The target is the Type ISP restriction-modification enzyme LLaBIII C-terminal specificity domain-containing protein, from bacteria.

Target sequence: MPYPTHTKTFIELVKLGGELRRIHLLESPSVEQYITQYPEDGSNIVEKPIYKHGNVYINDTQYFANVPEVAWTFYIGGYQPAQKWLKDRKDRALDFEDILHYQKIIVALTETNRIMQEIDTVLVEI

Starting nanobody, numbered sequentially along the chain: QVQLVETGGGLVQPGGSLRLSCTASGFTFSDAPMNWVRQAPGKGLEWLSGINGGGDYTYYVDSVKGRFTISRDNAKNTLYLQMNSLQPDDTAVYFCARGPFLVINGRVYSDYWGQGTQVTVSS

Here is the predicted structure of the unmutated complex.
């Protein structure tokens, strides 16, 4: 039943926290709602990752398209997972599973950002 | 069984407009990211545009940005592509596709494809 905003706020926080946990464990079906593309063929070798206008270039010709800037720049524990994951693979060719995994990372970061903004909204109303 | 059926192609003069439709069945349409892809005569497949399941994120290759608009009506299980300012080099078979568009080691990966609809831009 609707009582003061505090009670409704608490229920919303519990729900949002649960979804965030599932996303970070890659257990949520939502991480398979891929929003990025990998449209160019090539060596799949990671050189220096560069973000340009929604594209994350892994080398001169190949890129992940449709990467939200909020995902590219998102910080967890003092570093940016969307950037670090690629940098750690410098000079290595991404295989099929690596490419799918990166797409899941981008969805997870995008959804994490959205959920954290909803949590901030709920906390301001307290 | 998954089915994707494209309609709305045809012959149009340069500068003209067309609206493509893709009717989906056999899956929960609102859960699936969707794409438009085209193949010009004698060329490979080219990804053009994508949209997430909710329809609130849309994406375009630079060559069509500002001219083409992707949208979806989840109540009608239909994906759309509004194409404006068409030019002869837009002549191609246009496909709707479910899931991400990936090109890896000479192979194109996408979940399911329609049969395509021909768009011809000619004066």

Every binding outcome here is computed from a predicted structure of the complex, and nothing is measured.

The first mutant, A32->S in the nanobody's CDR1, leaves predicted binding essentially unchanged. Neither alanine nor serine makes a lasting contact with the target, so the added hydroxyl has no evident partner there. The starting design remains the reference, the best design so far and the one on which each mutant is built.

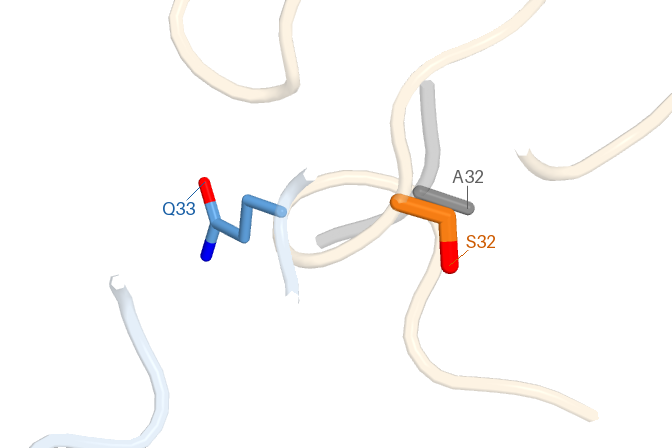
A32->S near target Q33, with the old side chain in gray, the new one in orange and the target in blue. Dashes in these pictures mark polar contacts in a single prediction; the text follows the consensus of the predictions, so the two can differ.

With V103->W in CDR3, computed binding goes down. The valine pairs backbone to backbone with target Y38 and rests against target P39 and D41. Tryptophan keeps the pairing and the P39 contact but trades D41 for target Q37, which loses its hydrogen bond from binder N35. The indole is probably too bulky to fit without disturbing its neighbours.

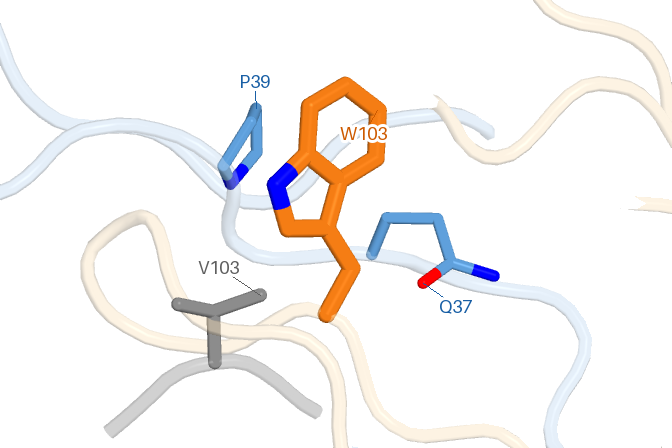
V103->W beside target Q37 and P39, with the old binder laid onto the new pose.

F101->V, also in CDR3, is predicted to be harmful. The phenylalanine lies against target P39 while its backbone hydrogen-bonds to target Q37 and Y38. The mutant cannot be placed reliably on the target, so its contacts are unknown. Aromatic rings stack well on proline, and a short, branched valine may be a poor substitute.

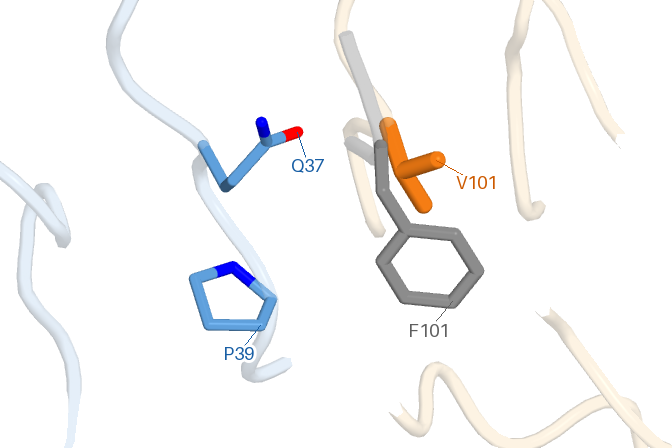
F101->V with target Q37 and P39.

Further along CDR3, N105->Y is predicted to be harmless, though it brings no gain and is not kept. Both residues hydrogen-bond through their backbone to target D41. The asparagine also hydrogen-bonds to target N44, whereas the tyrosine leans against that residue, apparently an even exchange.

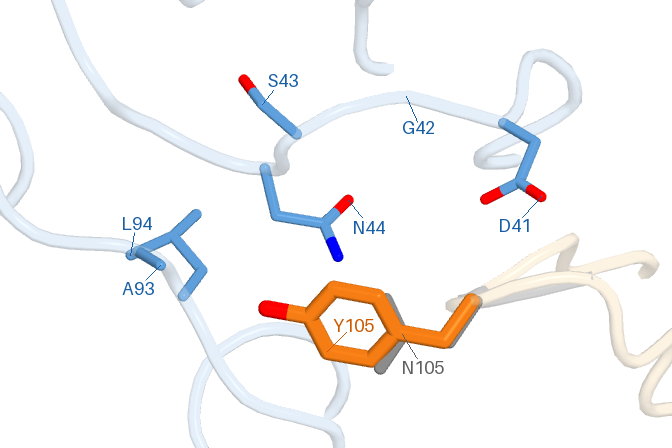
N105->Y among target D41, G42, S43, N44, A93 and L94.

Predicted binding is about the same after N52->W in CDR2. The asparagine only grazes target I35, while the tryptophan spreads across target I35, P68, V107 and T110. That largely nonpolar patch looks well suited to an indole, and the contacts do not explain why covering it earns nothing. The reference keeps N52.

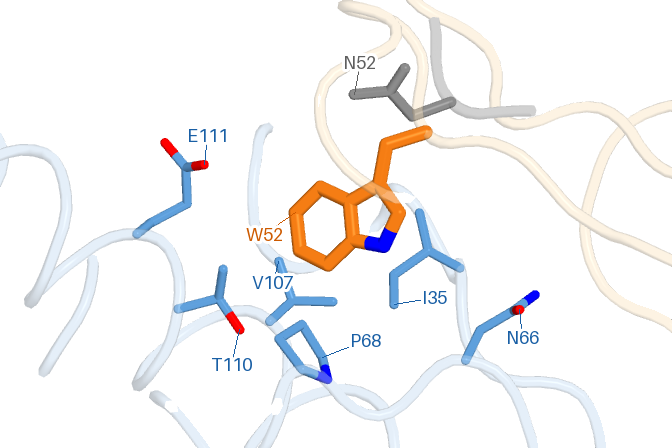
N52->W with target I35, N66, P68, V107, T110 and E111.

N52->R likewise leaves computed binding about where it was, and is set aside. The glancing contact with target I35 disappears, and the arginine finds no stable partner. With three such different side chains faring alike, this position seems to contribute little.

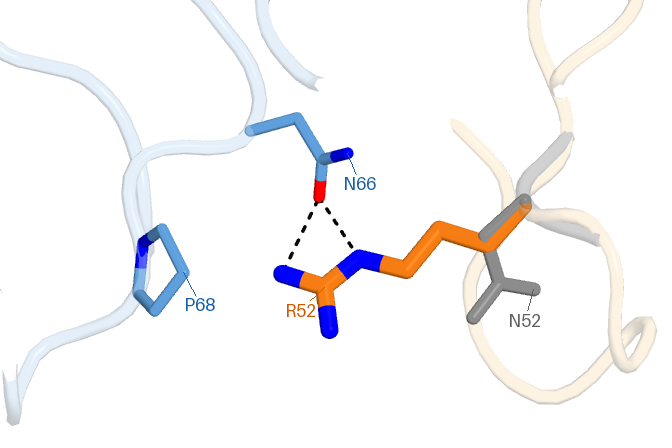
N52->R near target N66 and P68, with the old binder superposed on the new pose.

Back in CDR3, F101->S reduces predicted binding. Serine preserves the backbone pairing with target Y38 and touches target Q37, but the P39 contact is gone and the nanobody shifts. Binder Y59 now meets target A65, and binder L102 meets target F96 and I99. In exchange, binder W47 leaves target Q37, binder I104 leaves target Y38, and binder N105 loses its hydrogen bond to target N44. Together with the valine result, this suggests that the ring helps seat the whole loop.

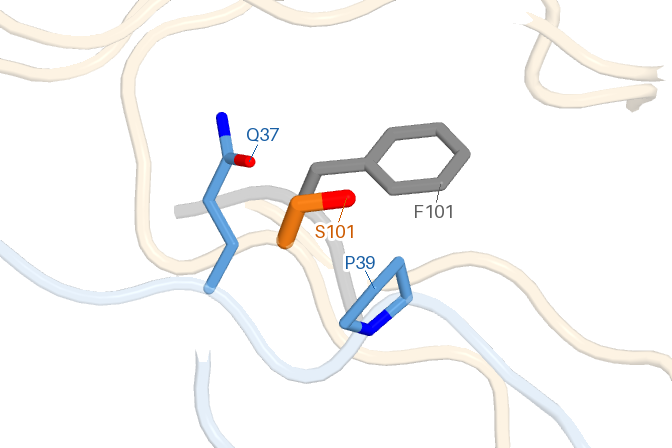
F101->S beside target Q37 and P39.

Computed binding falls sharply with N105->I. The asparagine hydrogen-bonds to target D41 and N44, but the mutant yields no trustworthy arrangement to compare. Losing the N44 hydrogen bond is unlikely to be the whole cause, since tyrosine does without it. More plausibly, the β-branched isoleucine suits the local backbone conformation poorly.

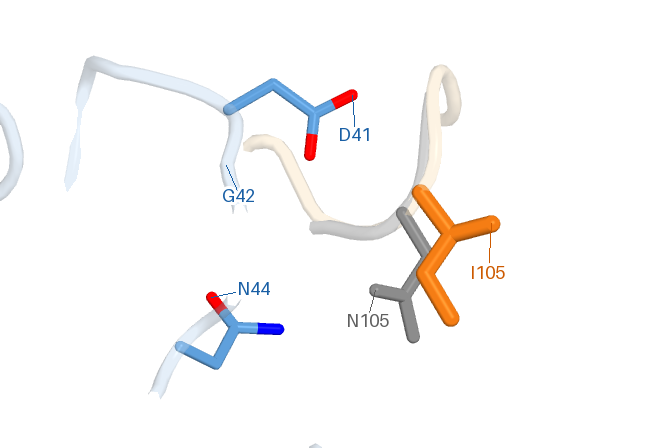
N105->I with target D41, G42 and N44.

D31->S in CDR1 is predicted to be neutral. The aspartate just brushes target Q33, and the serine forms a backbone hydrogen bond to it. Neither that bond nor the loss of charge makes an evident difference, so the starting design is still the reference.

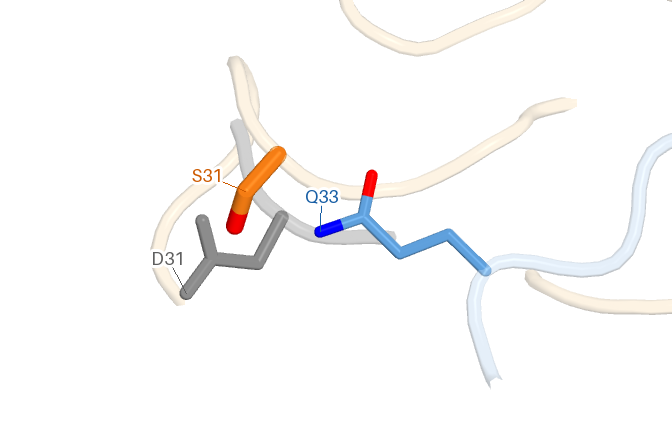
D31->S next to target Q33.

With I104->F in CDR3, predicted binding is improved. The isoleucine sits against target Y38, F96 and I99. Phenylalanine gives up Y38, keeps the helical F96 and I99, and extends to target N44 and D95. Elsewhere, binder Y59 gains contact with target I35 and binder P100 with target L100, while target Q37 exchanges its hydrogen bonds to binder N35 and F101 for packing against F101. The larger ring probably covers the hydrophobic patch more fully. This mutant becomes the reference.

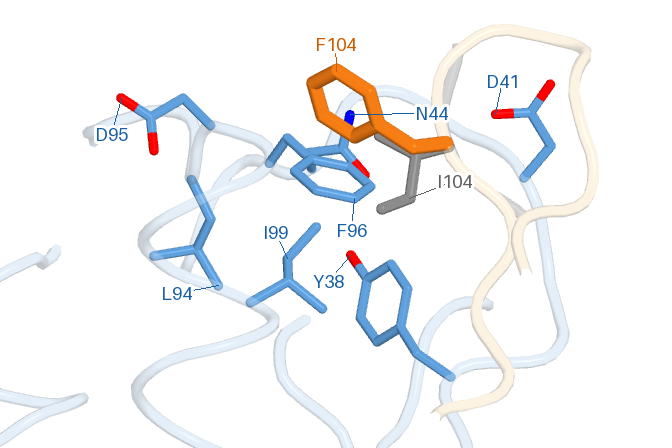
I104->F among target Y38, D41, N44, L94, D95, F96 and I99.

On that background, D111->A in CDR3 is predicted to be very harmful. Neither residue has a persistent contact with the target, yet binder F101 loses a backbone hydrogen bond that it makes to target Q103 in the current reference. The effect is presumably indirect: the aspartate lies near the base of CDR3 and may hold the loop in shape. D111 stays.

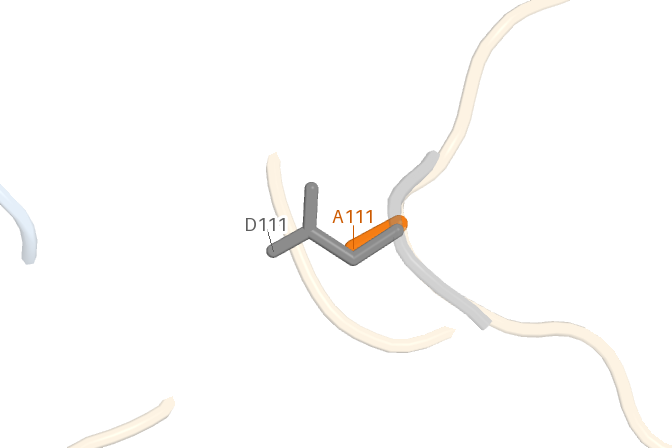
D111->A, with no target residue close enough to be drawn.

V103->R lowers computed binding. In this reference the valine pairs with the backbone of target Y38 and touches target P39, E40 and D41. Arginine retains all of that and adds a hydrogen bond to the P39 backbone, and its charge would seem to suit the acidic neighbours. However, binder P100 separates from target L100, and binder F101 loses its bond to target Q103. As with tryptophan, a large side chain here seems to cost contacts elsewhere, and the valine is retained.

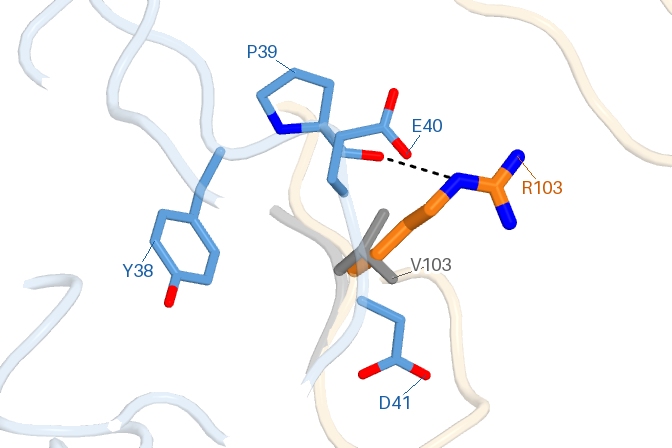
V103->R along target Y38, P39, E40 and D41.

T58->I in CDR2 is predicted to be helpful. Neither side chain engages the target steadily, but the adjacent binder Y57 now settles onto target I35 and T110. Isoleucine keeps threonine's β-branch while dropping its hydroxyl, and may adjust the strand so that the tyrosine is better presented. The mutation joins F104 in the reference.

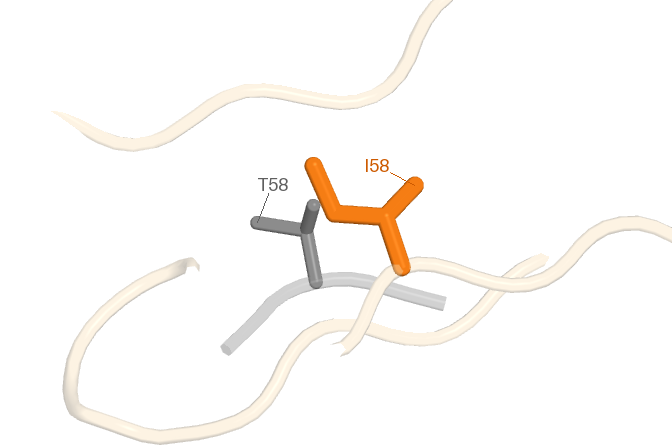
T58->I, with no target residue within drawing range.

Computed binding goes up with P33->S in CDR1. Serine keeps the proline's contacts with target Q33 and Y34 and adds a hydrogen bond to the Y34 backbone. Proline has no hydrogen-bond donor, so the gain plausibly comes from supplying one in a similarly small residue. The reference now carries S33, I58 and F104.

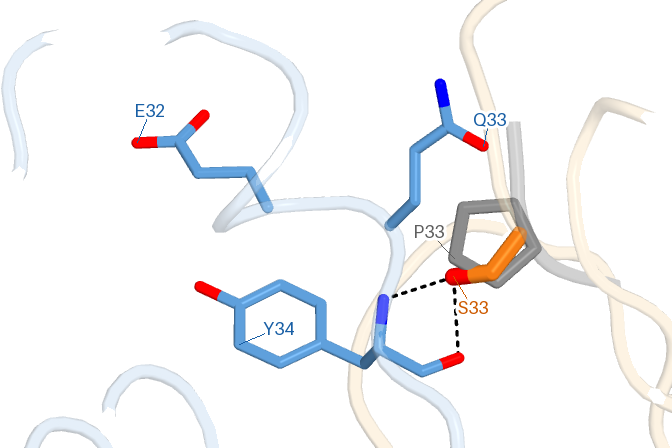
P33->S beside target E32, Q33 and Y34.

Repeated on this reference, F101->S again reduces predicted binding. The backbone bonds to target Y38 and Q103 survive, as does contact with target Q37, but serine does not reach P39. Binder W47 picks up that proline, while binder D31 and N52 meet target Q33 and I35, respectively. Meanwhile, binder S33 loses its packing against target Q33 and its bond to target Y34, and binder G53 loses its backbone bond to Q33. Removing the ring appears to unsettle contacts well beyond CDR3, so F101 is kept.

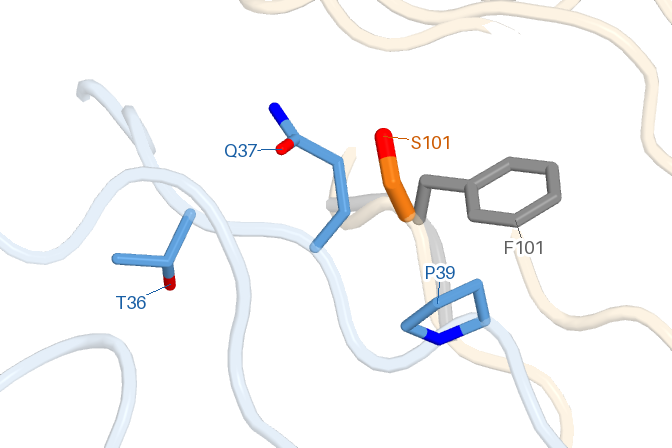
F101->S with target T36, Q37 and P39.

The best design overall is P33->S + T58->I + I104->F, with a confidently modelled interface and predicted binding far better than at the start.

Final sequence: QVQLVETGGGLVQPGGSLRLSCTASGFTFSDASMNWVRQAPGKGLEWLSGINGGGDYIYYVDSVKGRFTISRDNAKNTLYLQMNSLQPDDTAVYFCARGPFLVFNGRVYSDYWGQGTQVTVSS

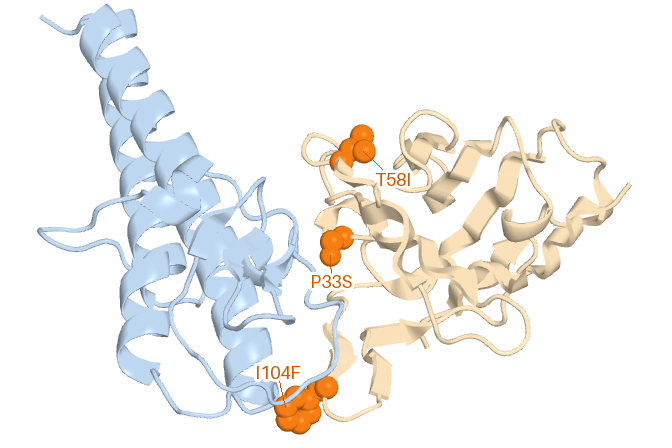
The whole final complex, with the target in pale blue, the binder in pale orange and the side chains that differ from the start as orange spheres.

The predictions favor a binder whose CDR3 runs along the target loop from Q37 to N44 while covering the neighbouring helix. Binder F101 and V103 pair with the backbone of target Y38, and the backbones of binder N105 and G106 bond to target D41. The side chains still matter. Among those tried, the binder does best with an aromatic ring at 101 against target P39, a compact valine at 103, and asparagine or tyrosine at 105. The helical face formed by target F96, I99 and L100 takes hydrophobic partners in binder P100, L102, F104 and Y109, with phenylalanine preferred over isoleucine at 104.

Around that core, the models favor a small hydrogen-bond donor at binder position 33, facing the backbone of target Y34. They also favor two binder residues that seem to act indirectly: isoleucine at 58, beside the Y57 that covers target I35 and T110, and aspartate at 111. They argue against shrinking binder F101, putting large residues at 103, placing isoleucine at 105 or cutting D111 back to alanine. The mutations tried at binder positions 31, 32 and 52 leave predicted binding about the same, even where they add contacts.